The target was the DnaJ homologue subfamily C GRV2/DNAJC13 N-terminal domain-containing protein from Platyhelminthes.

Target sequence: MRRSCMQHNRELYCYLVTKISWKGSYKRLLTVGTMGVTTYNKDTLRVTNQWPYSEIYSVRPDPNIKSSQPQLQRLILTVVDNNRKRHELTFASEYRVEVLTDLLRFRDRFGDRLKQFPVSDHYLLIL

Starting nanobody, numbered sequentially along the chain: QVQLQESGGGSVQAGGSLTLSCAASGYTEKPLQSGWFRQAPGKENEGVAAIKTSTGSTTYADSVKGRFTISRDNAKDTVYLRMNSLKPEDTAIYYCASVFKRPGSPRMRMYWGQGTQVTVSS

In silico complex, binder last:
């Protein structure tokens, strides 16, 4: 099976998000594709992370948003590394609902198909 | 549907020059941002250069600064990568990518070309 992270049928949706960490806040382009999730440095377009759906344990809204700042909506992506240790990553996006919806739909739809499958006709019909 | 088509790849001796082109078709808006990436055998994808359409601001990987120049011709919807002083370590498949905002939607889409091979022999 030939693998290429550069083929456009693997990166169907793209969002500007802010990655929030103890080191600071960084702009990222977050893509939801058929093979998994990829993040890029917003300015250089360098790949910063790539997770196949098999490494994504969960994605959920962050319940601790400040009520006075609803535009700072956050989501938590939990990934599992090769040592089976969980890592939580926090992203802020004004499009949190859309990001969560795409992530959950694609993980459920394509989680068993990370190796080869094109985007299915079912995905196109949902859109 | 947006389609990106790279061209200009090929074989060249070390110290030579090539210019890659990435023509966009199938859309009515300019991209927000475009970039060039490369992947050599056995290596991870590397961002090489990026350009923001609105400001013309450019960024480069340290390994290519001073040798490569990214530019955009908005009238032709084409992004270029001029590569000078090529080295064997520049050998890779080069991909262009562009990020578009869909009309009437907060979503963006990222599209990639098929890639073009650049081979630099010593």
């Amino acid at each position: 099976m030939r693998r290429s992270c550069m083929q456009h049928n693997r990166e169907l949706y793209c969002y500007l998000v802010t990655k929030i960490s103890w080191k600071g806040s960084y702009k990222r382009l977050l893509t939801v594709g058929t093979m998994g999730v990829t993040t890029y440095n917003k300015d250089t377009l360098r790949v910063t992370n790539q997770w196949p759906y098999s490494e994504i344990y969960s994605v959920r809204p962050d319940p601790n948003i400040k009520s006075s700042q609803p535009q700072l909506q956050r989501l938590i992506l939990t990934v599992v590394d090769n040592n089976r240790k969980r890592h939580e990553l926090t992203f802020a996006s004004e499009y949190r609902v859309e990001v969560l919806t795409d992530l959950l739909r694609f993980r459920d739809r394509f989680g068993d198909r990370l190796k080869q499958f094109p985007v299915s006709d079912h995905y196109l019909l949902i859109l | 549907q947006v389609q990106l088509q790279e061209s200009g790849g090929g074989s060249v001796q070390a110290g030579g020059s090539l210019t890659l082109s990435c023509a966009a078709s199938g859309y009515t808006e300019k991209p927000l941002q475009s970039g060039w990436f490369r992947q050599a055998p056995g290596k991870e994808n590397e961002g090489v250069a990026a350009i923001k359409t609105s400001t013309g601001s450019t960024t480069y990987a340290d390994s290519v600064k001073g040798r490569f120049t990214i530019s955009r011709d908005n009238a032709k919807d084409t992004v270029y990568l001029r590569m000078n002083s090529l080295k064997p370590e520049d050998t890779a498949i080069y991909y262009c990518a562009s990020v578009f905002k869909r009309p009437g939607s907060p979503r963006m889409r990222m599209y990639w070309g098929q890639g073009t091979q650049v081979t630099v022999s010593s």

Every structure and effect described here was computed by prediction, not measured.

## Design 1: Thr55

The mutant with serine in place of Thr55 honestly looked like an improvement in predicted binding. Neither residue made steady contact with the target from this spot in the binder's CDR2, so the contacts didn't explain why dropping a methyl group helped. This design became the template, the base for further mutations.

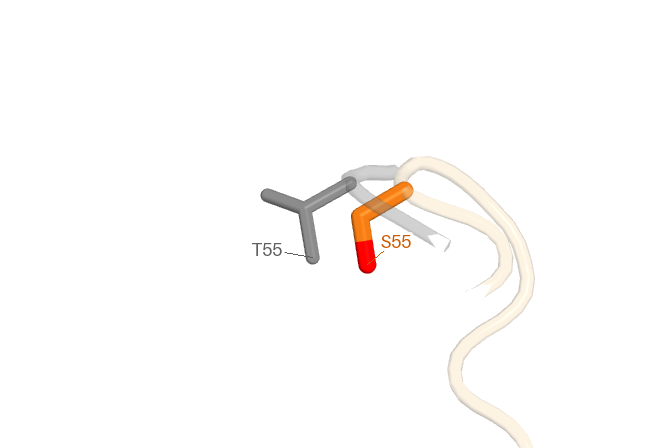
Serine in place of Thr55, old side chain gray and new one orange; target residues, blue in close-ups, are too distant to appear here. Throughout, dashed lines are the polar contacts of just the one model drawn; the text counts only contacts that most of the models share.

## Design 2: Tyr111

As for histidine in place of Tyr111, predicted binding was far looser, with no reliable placement on the target. This CDR3 tyrosine had rested against target Glu11, and histidine's smaller, more polar ring may have been a poor substitute for that surface.

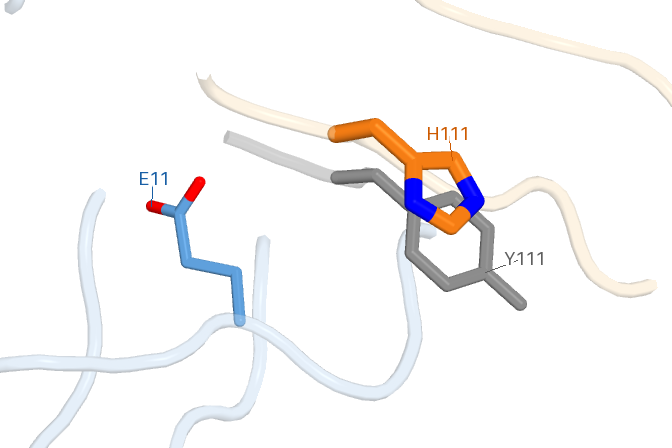
Histidine in place of Tyr111, with target Glu11.

## Design 3: Gly35

With phenylalanine in place of Gly35, the modelled interface became much weaker and the binding arrangement uncertain. The CDR1 glycine had only grazed target Leu45. Glycine has no side chain, and there was probably no room to add an aromatic ring.

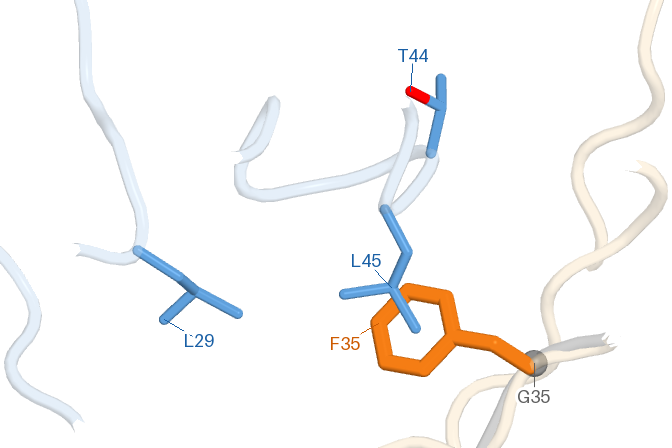
Phenylalanine in place of Gly35, overlaid on the template's pose, with target Leu29, Thr44 and Leu45.

## Design 4: Met108

Tyrosine in place of Met108 looked like a big step backward in the prediction, which produced no convincing complex. In the template, this CDR3 methionine made a backbone-to-backbone hydrogen bond with target Cys14 and lay along the strand at Cys14, Tyr15 and Leu16. A rigid ring may not have followed that surface as well as a flexible chain.

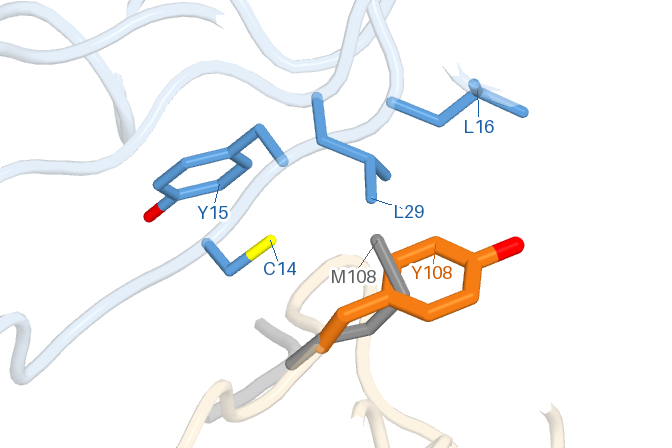
Tyrosine in place of Met108, with target Cys14, Tyr15, Leu16 and Leu29.

## Design 5: Met110

Threonine in place of Met110 was predicted to bind far more loosely. The CDR3 methionine had touched target Leu12 and Tyr40, its backbone hydrogen-bonded to that of Leu12, whereas the mutant couldn't be placed with confidence. Short, polar threonine likely lacked the reach to cover those side chains.

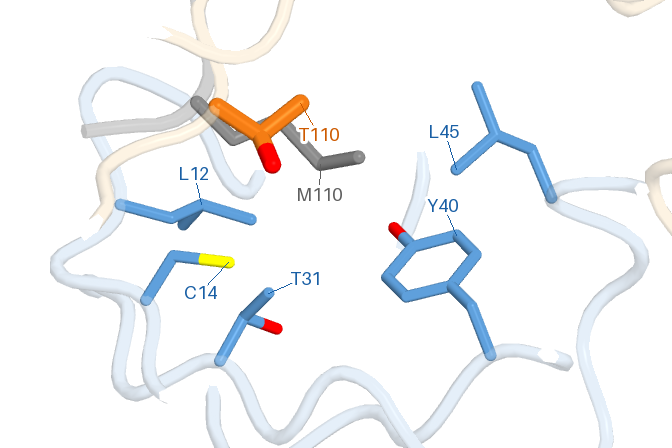
Threonine in place of Met110, overlaid on the template's pose, with target Leu12, Cys14, Thr31, Tyr40 and Leu45.

## Design 6: Tyr111

With tryptophan in place of Tyr111, the computed interface became weaker. Where tyrosine had leaned on target Glu11, tryptophan only brushed target Arg10. Next door, binder Met110 lost its packing and backbone hydrogen bond with target Leu12, while binder Arg109 gained a hydrogen bond to the Leu12 backbone. The larger ring seemed to shift the loop, and together with the histidine result it suggested that aromaticity alone wasn't enough.

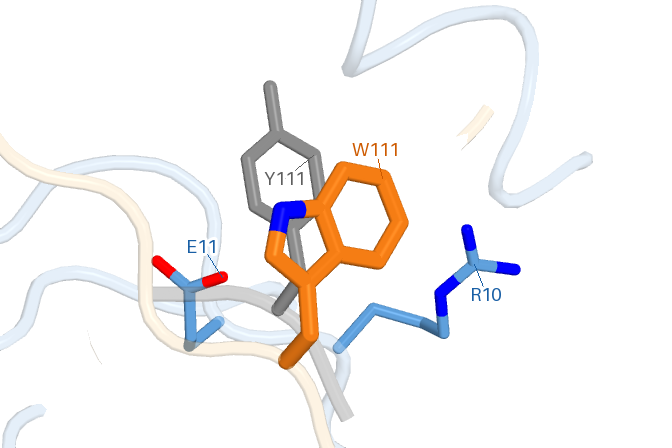
Tryptophan in place of Tyr111, with target Arg10 and Glu11.

## Design 7: Gly35

Honestly, threonine in place of Gly35 looked like a major setback for predicted binding. As with phenylalanine, no dependable complex emerged. Even a modest side chain may have crowded the approach to target Leu45 or disturbed the nanobody's own structure.

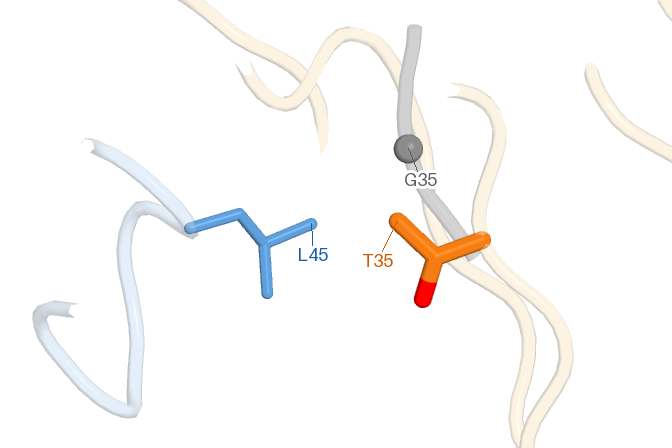
Threonine in place of Gly35, with target Leu45.

## Design 8: Gln33 and Arg109

As for arginine in place of Gln33 together with serine in place of Arg109, expected binding was far looser, and the binder's position was unresolved. Gln33 in CDR1 had hydrogen-bonded to the backbone of target Lys42 and Asp43 and touched Leu45, while Arg109 in CDR3 had lain against target Tyr13. Arginine may have spoiled those bonds or repelled Lys42, and serine was probably too short to cover Tyr13. Either mutation could have been responsible.

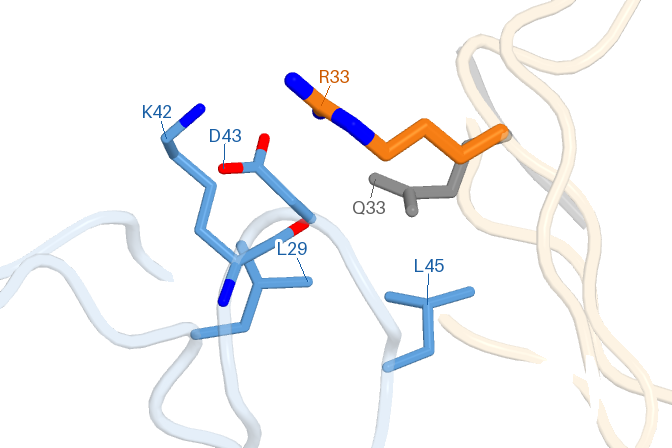
Arginine in place of Gln33, with target Leu29, Lys42, Asp43 and Leu45.

## Design 9: Met108

With leucine in place of Met108, the predicted interface became much weaker, leaving no trustworthy arrangement to inspect. Leucine is hydrophobic and close to methionine in size, but it is branched and shorter. The target strand from Cys14 to Leu16 therefore seemed sensitive to shape as well as greasiness.

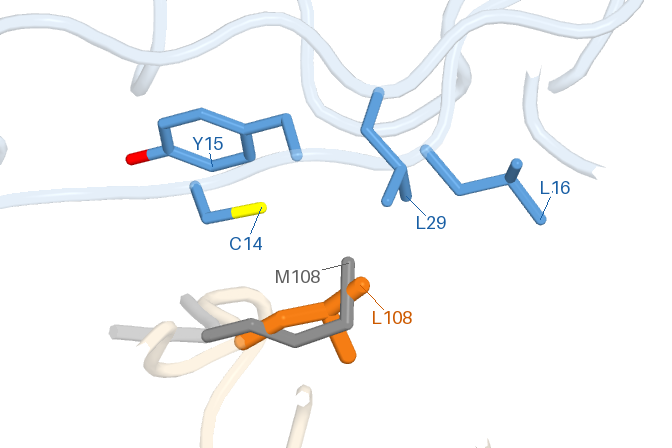
Leucine in place of Met108, with target Cys14, Tyr15, Leu16 and Leu29.

## Design 10: Ser34

Tyrosine in place of Ser34 looked like a long step backward in modelled binding, with no clear docking position. The CDR1 serine had made only glancing contact with target Leu45, so there was little direct interaction to lose. The bulky ring may instead have distorted the stretch that presented binder Gln33.

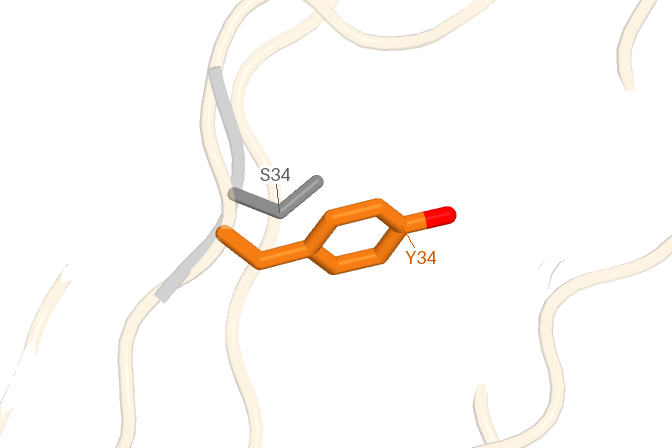
Tyrosine in place of Ser34, with no target residue near enough to draw.

## Design 11: Gln33 and Gly35

The design with histidine in place of Gln33 and methionine in place of Gly35 was predicted to bind far more loosely and gave no credible complex. Histidine may have missed glutamine's hydrogen bonds to the backbone of target Lys42 and Asp43. However, the earlier Gly35 mutants suggested that methionine alone could have done the damage, so histidine's share stayed unknown.

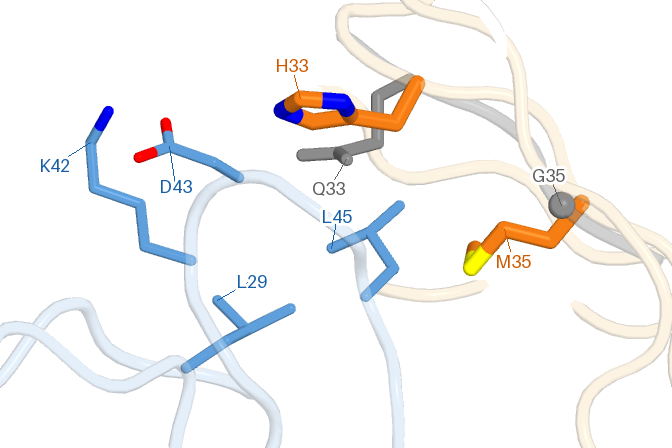
Histidine in place of Gln33 and methionine in place of Gly35, with target Leu29, Lys42, Asp43 and Leu45.

## Design 12: Leu32 and Thr53

With isoleucine in place of Leu32 and valine in place of Thr53, the computed interface became stronger. Neither binder position, in CDR1 and CDR2 respectively, touched the target consistently before or after. Better packing within the loops was one possibility, but the contacts offered no explanation, and neither mutation was tested alone. Both joined Ser55 in the template.

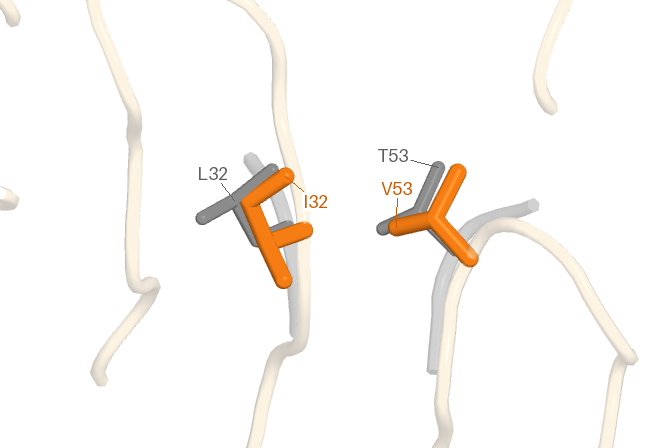
Isoleucine in place of Leu32 and valine in place of Thr53, with no target residue near enough to draw.

## Design 13: Gln33 and Thr59

Alanine in place of Gln33 plus isoleucine in place of Thr59 frankly looked like a large loss of predicted affinity, and the mutant had no well-defined placement. In this template, binder Gln33 hydrogen-bonded to the backbone of target Asp43 and touched Leu45, while Thr59 in CDR2 sat against target Thr44. Both mutations removed polar groups facing that target loop, which plausibly mattered, though their effects couldn't be separated.

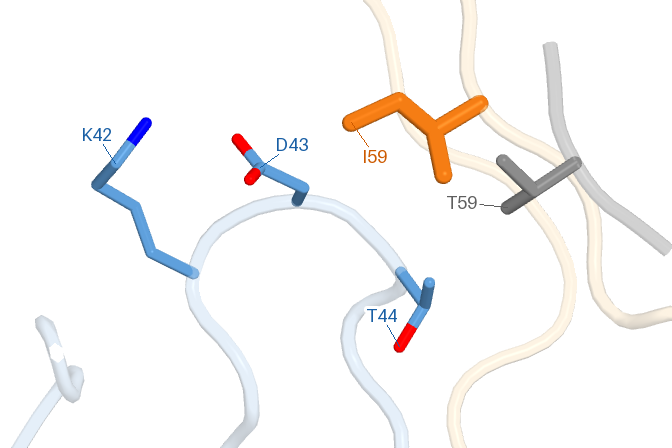
Isoleucine in place of Thr59, with target Lys42, Asp43 and Thr44.

## Design 14: Val99

As for isoleucine in place of Val99, predicted binding was tighter. The CDR3 valine had made no lasting target contact, whereas isoleucine, one carbon larger, just reached target Leu29 and Leu45. The touch was light, but it may have helped fill a gap beside those hydrophobic side chains. Ile99 was carried into the template.

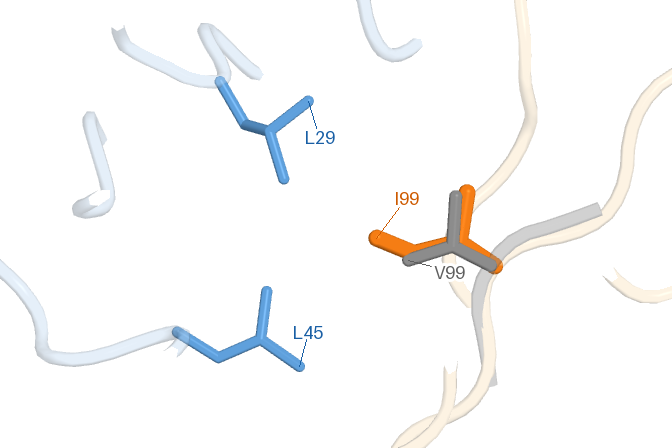
Isoleucine in place of Val99, with target Leu29 and Leu45.

## Design 15: Met108

With tryptophan in place of Met108, the modelled interface became weaker. Tryptophan kept the backbone hydrogen bond and packing with target Cys14, but traded target Tyr15 for Leu16 and Leu29. Elsewhere, binder Thr59 lost its hydrogen bond to the backbone of target Asp43, so fitting the ring may have nudged the whole nanobody. The drop was milder than tyrosine or leucine had caused on an earlier template, but methionine still seemed the better fit.

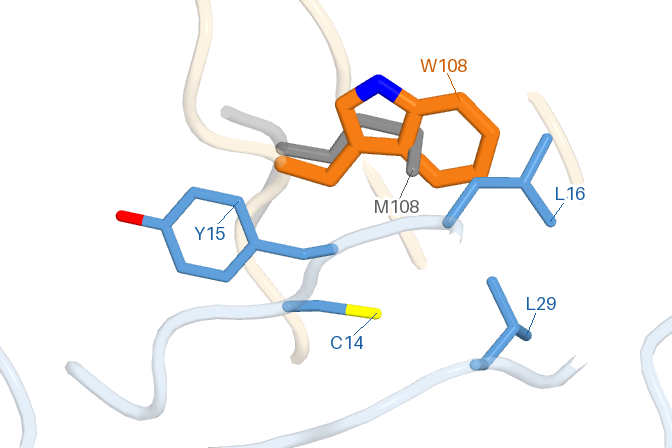
Tryptophan in place of Met108, with target Cys14, Tyr15, Leu16 and Leu29.

## Design 16: Gly35

Isoleucine in place of Gly35 looked like a severe step backward in predicted binding, with no reliable complex. Aromatic, polar and aliphatic replacements had all fared alike, which pointed to a lack of space near target Leu45 or a need for glycine's backbone freedom.

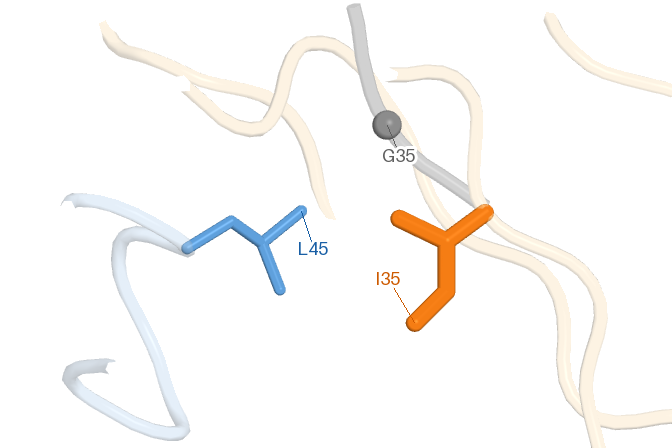
Isoleucine in place of Gly35, with target Leu45.

## The final design and what the target wanted

Design 14 was the best overall, carrying isoleucine in place of Leu32, valine in place of Thr53, serine in place of Thr55 and isoleucine in place of Val99. Its predicted binding was far better than the starting nanobody's, although confidence in the interface was only moderate.

Final sequence: QVQLQESGGGSVQAGGSLTLSCAASGYTEKPIQSGWFRQAPGKENEGVAAIKVSSGSTTYADSVKGRFTISRDNAKDTVYLRMNSLKPEDTAIYYCASIFKRPGSPRMRMYWGQGTQVTVSS

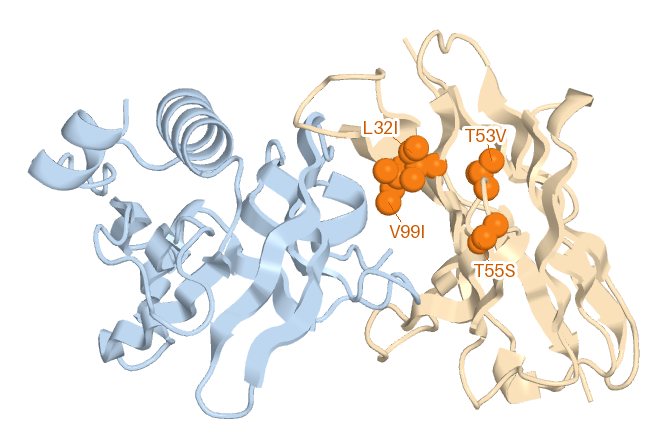
The final complex, with the target pale blue, the binder pale orange and the side chains that differ from the start as orange spheres.

The predictions favored a CDR3 that fitted closely along the target's Leu12 to Leu16 strand. That meant flexible methionines at binder positions 108 and 110, the first against target Cys14 and Tyr15 and the second against target Tyr40, with tyrosine kept at 111. Binder Arg107 and Arg109 both lay on target Tyr13, and Arg107 formed a salt bridge with target Asp102, though neither was mutated alone.

At the target's Lys42 to Leu45 loop, the favored designs kept hydrogen-bonding side chains at binder Gln33 and Thr59, which were only changed in double mutants, along with small Ser34 and Gly35. Binder Lys52 paired with target Asp43, binder Phe37 and Ala50 covered target Leu45, and binder Trp112 met target Met6, but those positions went untested.

The predictions argued against any side chain at binder position 35, bulk at 34, rings or branching at 108, a short polar residue at 110 and other rings at 111. What they favored was keeping the central contacts and making small, similarly shaped substitutions at the edge of the interface or away from it.